# Editing a nanobody against a pyridoxamine 5'-phosphate oxidase domain protein

The binder, a 115-residue nanobody, was modelled covering a patch of loops and adjoining strand and helix residues on a pyridoxamine 5'-phosphate oxidase N-terminal domain-containing protein from unclassified Elusimicrobiota. All structures and binding changes described here were predicted by computation rather than measured.

Target sequence: MEKSAILKEAWARLQGPGVFTTVDQAGNPNSVYVLGMKLLADGRIAVMDNYFSKTRANIKNGSRGSFLFLTGPHEPYQAKGPLAYLESGPEYEELKASVPERFPRLAAVLLTVEELYSGARKLV

Starting nanobody: EVQLVESGGGLVQAGESLRLSCAASGSSSYFFEMGWYRQPPGKQREGVAAIEFFGGTTYAESVKGRFAISKANAKNTVYLQMNSLRPEDTAVYYCKVENMKGDYWGQGTQVTVSS

Backbone model:
């Protein structure tokens, strides 16, 4: 449907690295900057695990995720939802192809976008 | 597409300094890496210095301690400060940037160091 149309339009205007946030089982958040990122045709956000540490542990322990990004002209967006950790397969290969070979490119983390925000306003 | 414009080349005497600039423009947002390569007369292009998005730098052994790479994120501009220049630094210097779509190269700027 058109539920991802807002995200697709915003992604085309994306500026800078994204901020990817996960939590541990005690509720402690961990955030990392991400450059290796892609919006998949099915509306999931793919993020490359090159050098994750606490973030990887949180994902493998079942964390949901938040992906915060800015667009021109300075409009913030935040996508939230469950995560999948893929070390192979077509989604992984699609992201891997756009990340330079000198990076480890260990896995694609796929965020299923259940909620989308612009600032305090929930959009979906 | 990304367009790169180098500037700051010229003719200098050995021991002097020169600062190269490379401004990136176009629809690109941010780069994994920005850097400088050079092609001495009659030789193959070789890497000089590179700076990663979060600041990690690398240098060719022949320029280490004499050259310094830096960037201005707000301007998508990378700089090469070249100190204690030697005749063997004579080359066309090329800016290179890398994003998720690939590598982009400048047209080059001539640096000539006379003895």
């Amino acid at each position: 449907m058109e539920k991802s149309a807002i995200l697709k339009e915003a992604w085309a205007r994306l500026q800078g690295p994204g901020v990817f946030t996960t939590v541990d089982q005690a509720g402690n958040p961990n955030s990392v900057y991400v450059l290796g990122m892609k919006l998949l045709a099915d509306g999931r956000i793919a993020v490359m695990d090159n050098y994750f540490s606490k973030t990887r542990a949180n994902i493998k322990n079942g964390s949901r995720g938040s992906f915060l990004f800015l667009t021109g002209p300075h409009e913030p967006y935040q996508a939230k939802g469950p995560l999948a950790y893929l070390e192979s397969g077509p989604e992984y290969e699609e992201l891997k192809a756009s990340v330079p070979e000198r990076f480890p490119r260990l896995a694609a983390v796929l965020l299923t976008v259940e909620e989308l925000y612009s600032g305090a306003r929930k959009l979906v | 597409e990304v367009q790169l414009v180098e500037s700051g080349g010229g003719l200098v005497q050995a021991g002097e300094s020169l600062r190269l600039s490379c401004a990136a423009s176009g629809s690109s947002s941010y780069f994994f890496e920005m850097g400088w390569y050079r092609q001495p007369p009659g030789k193959q292009r070789e890497g000089v210095a590179a700076i990663e998005f979060f600041g990690g730098t690398t240098y060719a052994e022949s320029v280490k301690g004499r050259f310094a790479i830096s960037k201005a994120n707000a301007k998508n501009t990378v700089y090469l400060q070249m100190n204690s220049l030697r005749p063997e630094d004579t080359a066309v210097y090329y800016c290179k940037v890398e994003n998720m779509k690939g590598d982009y190269w400048g047209q080059g700027t001539q640096v000539t160091v006379s003895s």

Residues are numbered sequentially along each chain, not by an antibody scheme. Each mutant was compared with its parent, the best design at that point. The first parent, the starting nanobody, could not be placed reliably on the target.

## 1. Positions 32 and 53

Engagement of the target by the mutant combining phenylalanine 32 to arginine in CDR1 with phenylalanine 53 to isoleucine in CDR2 was predicted to wane. Two aromatic rings were removed together, and without a dependable pose neither edit could be singled out.

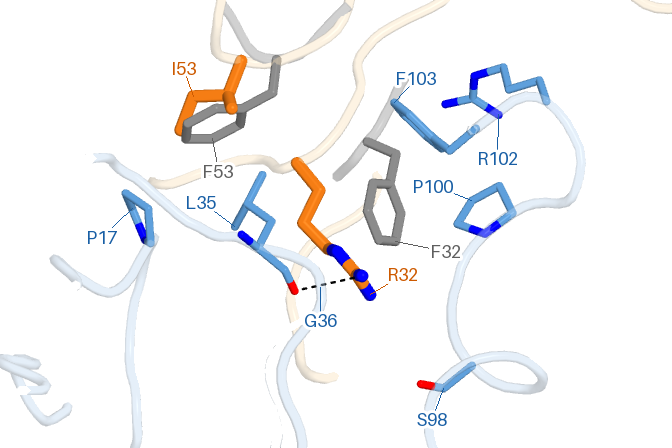
Phenylalanine 32 to arginine and phenylalanine 53 to isoleucine, with old side chains gray, new ones orange and target residues, including Pro17, Leu35 and Phe103, blue. Here and below, any dashes link polar atoms that lie close in one sampled model; some don't hold up in repeat predictions, and the text doesn't count them.

## 2. Position 33

The expected effect of glutamate 33 to proline, in CDR1, was weaker binding. Proline restricts the backbone and may have distorted the loop, but the complex was too uncertain to tell.

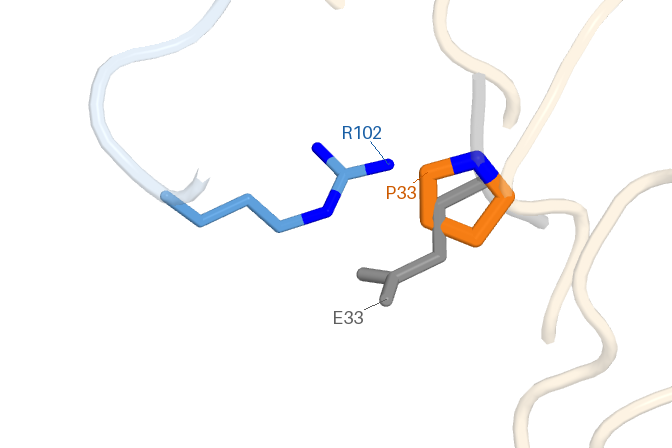
Glutamate 33 to proline, with target Arg102.

## 3. Position 33

With glutamate 33 changed to histidine, modelled binding appeared diminished. A largely neutral ring replaced a flexible acid, again with no trustworthy contacts to explain the result.

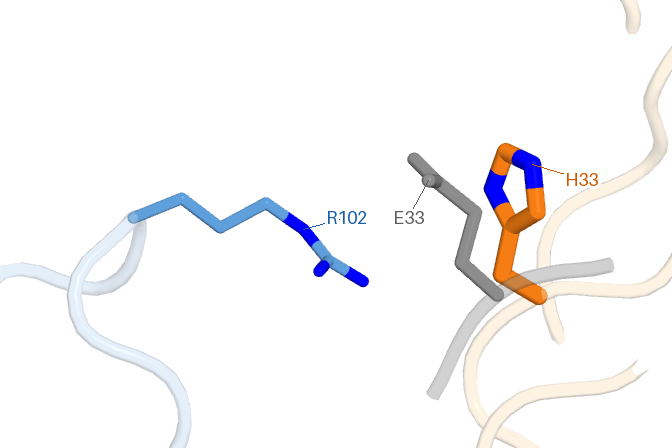
Glutamate 33 to histidine, with target Arg102.

## 4. Position 53

Once phenylalanine 53 was changed to aspartate, the binder was predicted to hold the target more loosely. Its placement remained unresolved, although the result suggested that a small acid was a poor substitute for the ring.

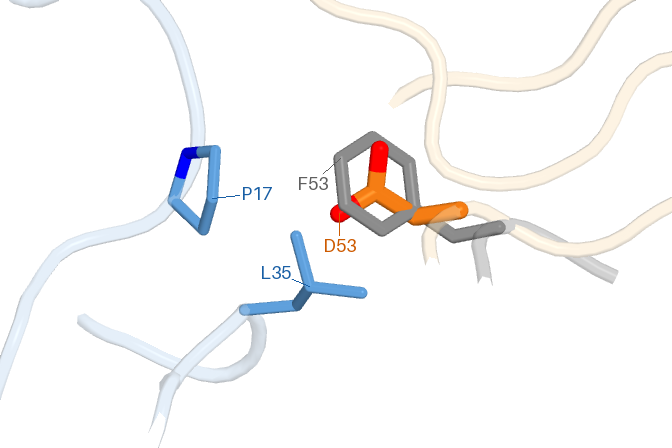
Phenylalanine 53 to aspartate, with target Pro17 and Leu35.

## 5. Position 53

Predicted engagement of the target by the phenylalanine 53 to tyrosine mutant intensified. A credible pose emerged, with Tyr53 resting against target Pro17 and Leu35, nonpolar side chains well suited to an aromatic ring. No hydrogen bond was evident for the added hydroxyl, so the contacts did not explain the advantage over phenylalanine. This mutant became the parent.

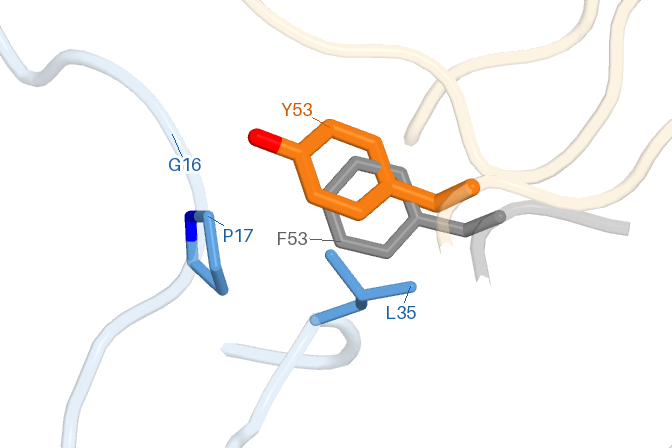
Phenylalanine 53 to tyrosine, with target Gly16, Pro17 and Leu35.

## 6. Position 33

The computed effect of glutamate 33 to glutamine was stronger binding. Glu33 had formed a salt bridge with target Arg102. The neutral Gln33 packed against that arginine instead, while binder Glu52 gained a salt bridge to it. Removing one charge while keeping the side chain's shape may have eased competition between acids around the arginine. The edit was carried forward.

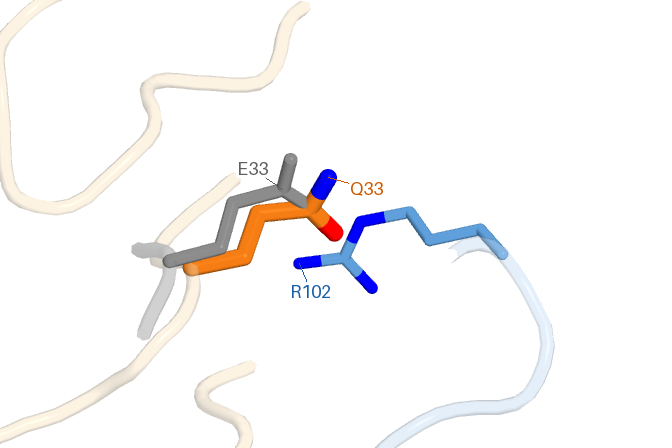
Glutamate 33 to glutamine, with target Arg102.

## 7. Positions 53 and 54

In the presence of tyrosine 53 to tryptophan and phenylalanine 54 to isoleucine, predicted binding appeared greatly diminished. Both of the parent's CDR2 rings had lain against target Pro17 and Leu35, with Phe54 also reaching target Tyr33, whereas the mutant could no longer be positioned with confidence. Extra bulk at 53, loss of the flat ring at 54, or both may have spoiled the fit.

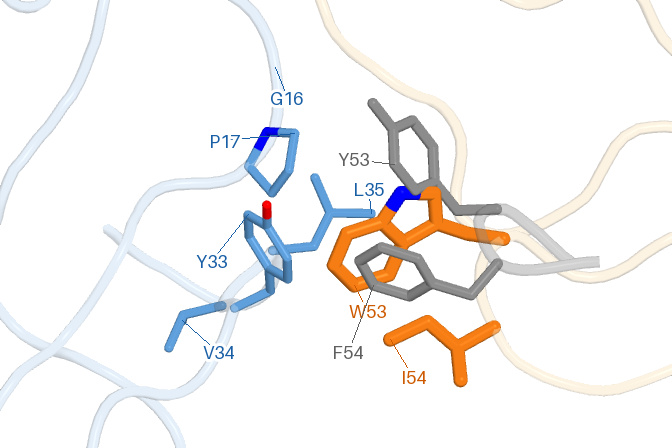
Tyrosine 53 to tryptophan and phenylalanine 54 to isoleucine, with target Pro17, Tyr33 and Leu35.

## 8. Positions 29 and 32

Once serine 29 to tyrosine and phenylalanine 32 to lysine were introduced in CDR1, the nanobody was expected to bind far more loosely. Ser29 had touched target Gln15 and hydrogen-bonded to the Gly16 backbone, while Phe32 had sat among target Leu35, Gly36, Pro100 and Phe103. The mutant had no reliable pose. Crowding at 29 and a charge in the nonpolar site at 32 were both plausible causes.

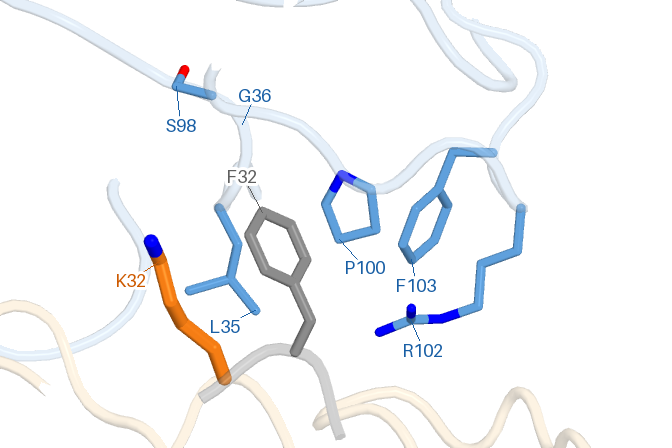
Phenylalanine 32 to lysine, with target Leu35, Gly36, Pro100 and Phe103.

## 9. Positions 56 and 99

Engagement of the target by the mutant carrying glycine 56 to proline in CDR2 and asparagine 99 to threonine in CDR3 was predicted to intensify. Position 56 made no persistent target contact before or after, and both residues at 99 only grazed target Ser98, so direct contacts did not explain the gain. Proline or the branched threonine may have steadied a loop. Both edits passed into the new parent.

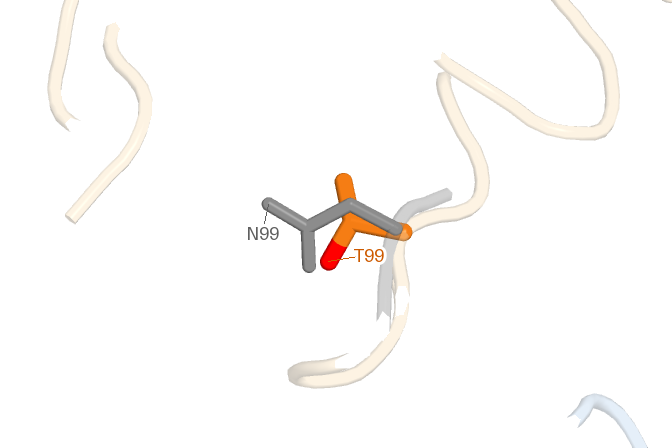
Asparagine 99 to threonine, with no target residue near enough to be drawn.

## 10. Positions 33 and 53

The expected effect of glutamine 33 to glutamate with tyrosine 53 to methionine was much weaker binding. Glu33 scarcely reached target Arg102, against which glutamine had packed, while Met53 kept the contacts with target Pro17 and Leu35. Binder Ser29 and Tyr30 lost their hydrogen bonds to the backbones of target Leu14 and Leu35, respectively. The restored charge probably contributed, given mutant 6, but losing the ring could also have mattered.

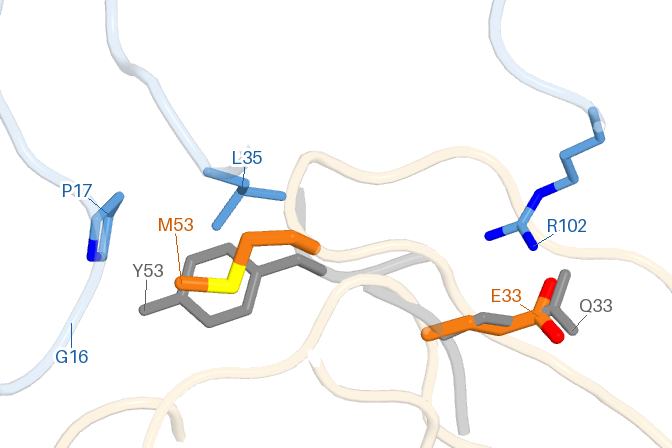
Glutamine 33 to glutamate and tyrosine 53 to methionine, with target Pro17, Leu35 and Arg102.

## 11. Position 32

With phenylalanine 32 changed to tyrosine, computed binding appeared diminished. The ring still met target Leu35, Pro100 and Phe103, and Tyr32 gained a hydrogen bond to the Leu35 backbone. However, it lost contact with target Gly36, and binder Met100 no longer packed against target Gly36 or Val99. Accommodating the hydroxyl apparently cost more in packing than the new bond repaid.

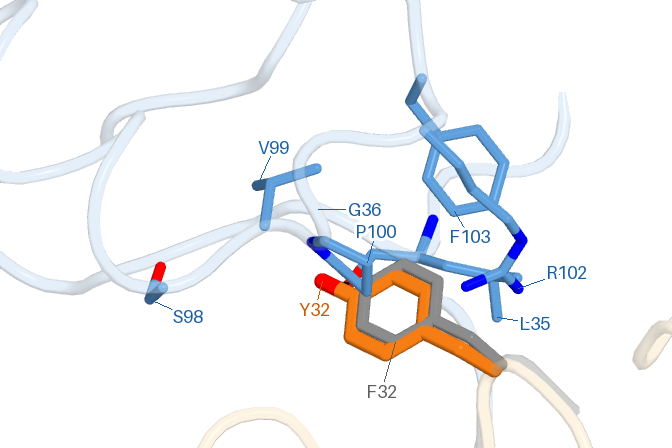
Phenylalanine 32 to tyrosine, with target Leu35, Gly36, Val99, Pro100 and Phe103.

## 12. Positions 30 and 53

Once tyrosine 30 to threonine and tyrosine 53 to phenylalanine were introduced, the modelled binder held the target more loosely. In CDR1, Tyr30 had spanned target Gly16, Leu35 and Met37 and hydrogen-bonded to the Leu35 backbone. The shorter Thr30 still touched Leu35 but missed Met37 and bonded to the Gly16 backbone instead. Binder Ser29 also lost its hold on target Leu14 and Gln15. Phe53 preserved the packing against target Pro17 and Leu35.

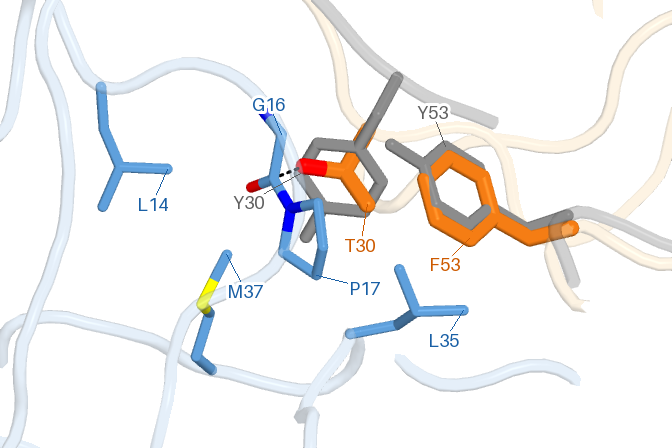
Tyrosine 30 to threonine and tyrosine 53 to phenylalanine, with target Gly16, Pro17, Leu35 and Met37.

## 13. Position 30

Computed engagement of the target by the tyrosine 30 to leucine mutant waned. Leu30 lay against target Gly16, Pro17 and Leu35 but lacked tyrosine's Met37 contact and its hydrogen bond to the Leu35 backbone. Binder Ser29 lost its bonds to the backbones of target Leu14 and Gly16, along with its Gln15 contact. Tyrosine thus seemed both to anchor itself and to position its neighbour.

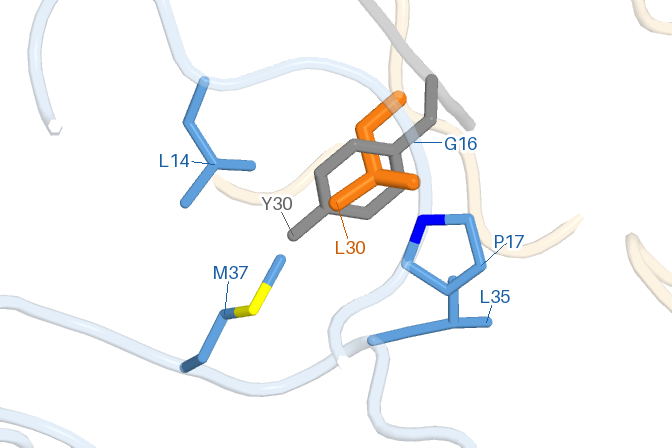
Tyrosine 30 to leucine, with target Gly16, Pro17, Leu35 and Met37.

## 14. Position 53

The predicted effect of tyrosine 53 to phenylalanine alone was binding neither appreciably stronger nor weaker. Either ring covered target Pro17 and Leu35, although binder Phe54 lost touch with Pro17. The hydroxyl's benefit in mutant 5 therefore seemed to depend on the surrounding sequence, and the decline in mutant 12 probably arose at position 30. The parent kept Tyr53.

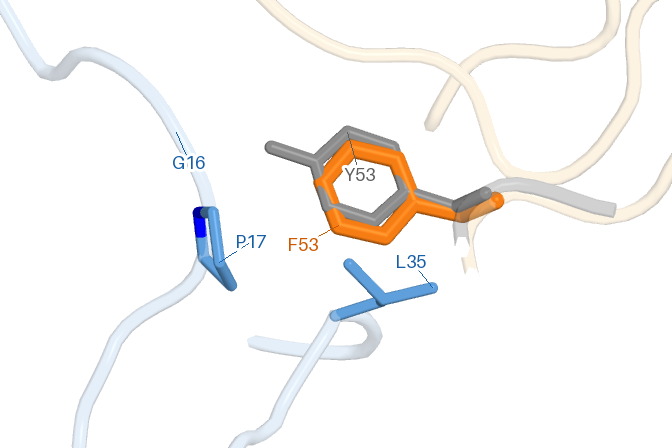
Tyrosine 53 to phenylalanine, with target Gly16, Pro17 and Leu35.

## 15. Position 32

In the presence of phenylalanine 32 to glutamate, modelled binding appeared sharply diminished. Glu32 still contacted target Leu35 and Pro100 but not Gly36 or Phe103, and binder Ser29 lost its bond to the target Leu14 backbone. The acid probably filled this nonpolar site poorly and gave up water without gaining a charged partner.

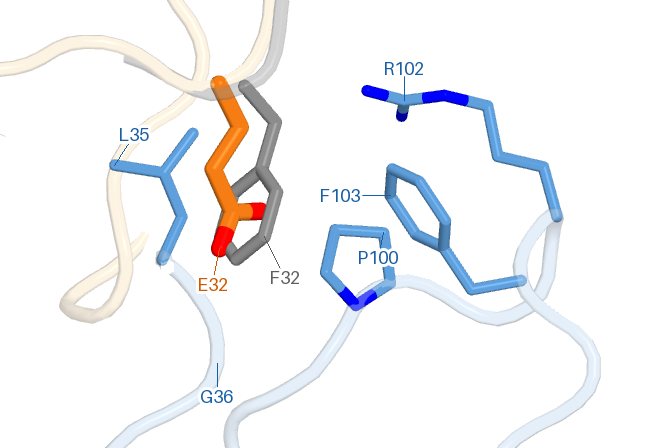
Phenylalanine 32 to glutamate, with target Leu35, Gly36, Pro100 and Phe103.

## 16. Positions 29 and 53

Once serine 29 to phenylalanine and tyrosine 53 to asparagine were introduced, the nanobody was predicted to bind much more loosely. Lacking a hydroxyl, Phe29 merely brushed target Leu14 and Gly16, where serine had made backbone hydrogen bonds. The small, polar Asn53 retained target Leu35 but lost Pro17. Either loss could have contributed.

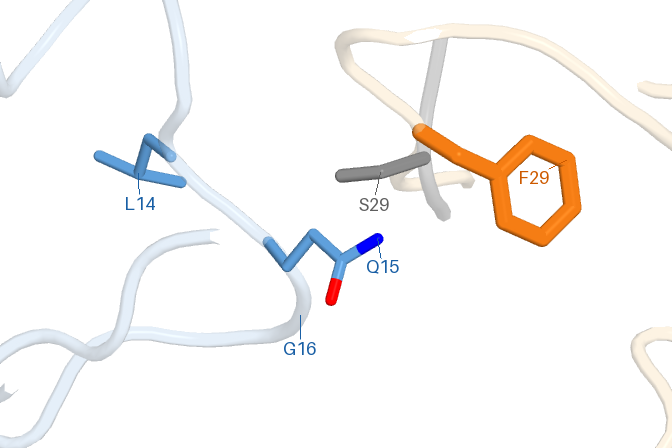
Serine 29 to phenylalanine, with target Leu14, Gln15 and Gly16.

## 17. Positions 32 and 54

Engagement of the target by the mutant pairing phenylalanine 32 to tryptophan with phenylalanine 54 to isoleucine was predicted to wane steeply. Trp32 kept phenylalanine's contacts and added target Val99, while Ile54 kept target Pro17 and Tyr33 but lost Leu35. Binder Ser29 lost its bond to target Leu14, and Tyr30 lost both its bond to target Leu35 and its Met37 contact. The larger ring may have displaced CDR1, but Ile54, shared with mutant 7, could equally have been responsible.

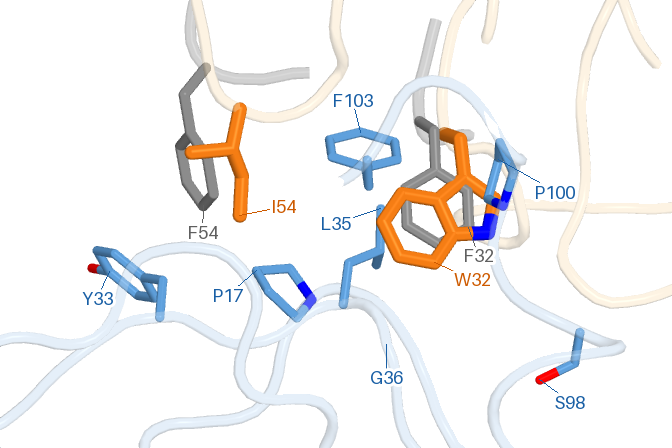
Phenylalanine 32 to tryptophan and phenylalanine 54 to isoleucine, with target Pro17, Tyr33, Leu35 and Phe103.

## What this target wants from a binder

The best design was mutant 9, which carried glutamate 33 to glutamine, phenylalanine 53 to tyrosine, glycine 56 to proline and asparagine 99 to threonine. Its predicted binding was far better than that of the starting nanobody, and its interface was modelled with moderate confidence.

Final nanobody: EVQLVESGGGLVQAGESLRLSCAASGSSSYFFQMGWYRQPPGKQREGVAAIEYFGPTTYAESVKGRFAISKANAKNTVYLQMNSLRPEDTAVYYCKVETMKGDYWGQGTQVTVSS

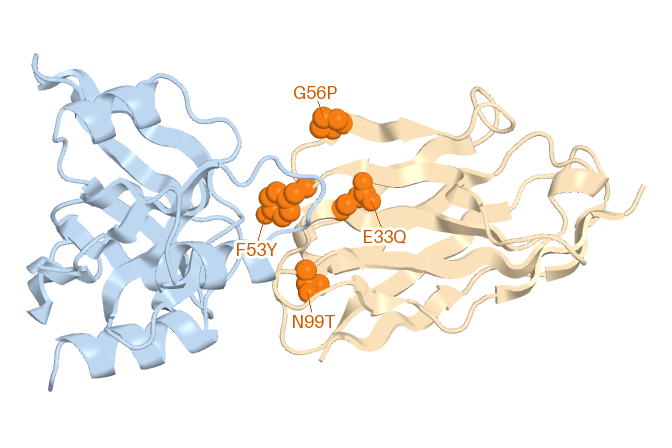
The whole final complex, with the target pale blue, the binder pale orange and side chains that differ from the start as orange spheres.

The predictions favored aromatic rings gathered around target Leu35: tyrosine at binder position 30, phenylalanine at 32, and tyrosine or phenylalanine at 53. They also supported keeping Phe54 in that cluster and the small Ser29 hydrogen-bonded to the target backbone, although these two were only edited alongside other positions.

At target Arg102, the favored arrangement was a neutral binder Gln33 with salt bridges from binder Glu52 and Glu98. Binder Met100, never edited, covered target Gly36, Ser98 and Val99. The binder's Pro56 and Thr99 were favored as a pair despite making almost no contact.

The predictions disfavored a charge or hydroxyl at 32, shorter nonaromatic residues at 30, glutamate, histidine or proline at 33, and aspartate at 53. Mutants with a bulky ring at 29, tryptophan at 32 or 53, or isoleucine at 54 also fared poorly, though each carried two edits. An added hydrogen bond or contact brought no predicted gain when neighbouring residues lost theirs.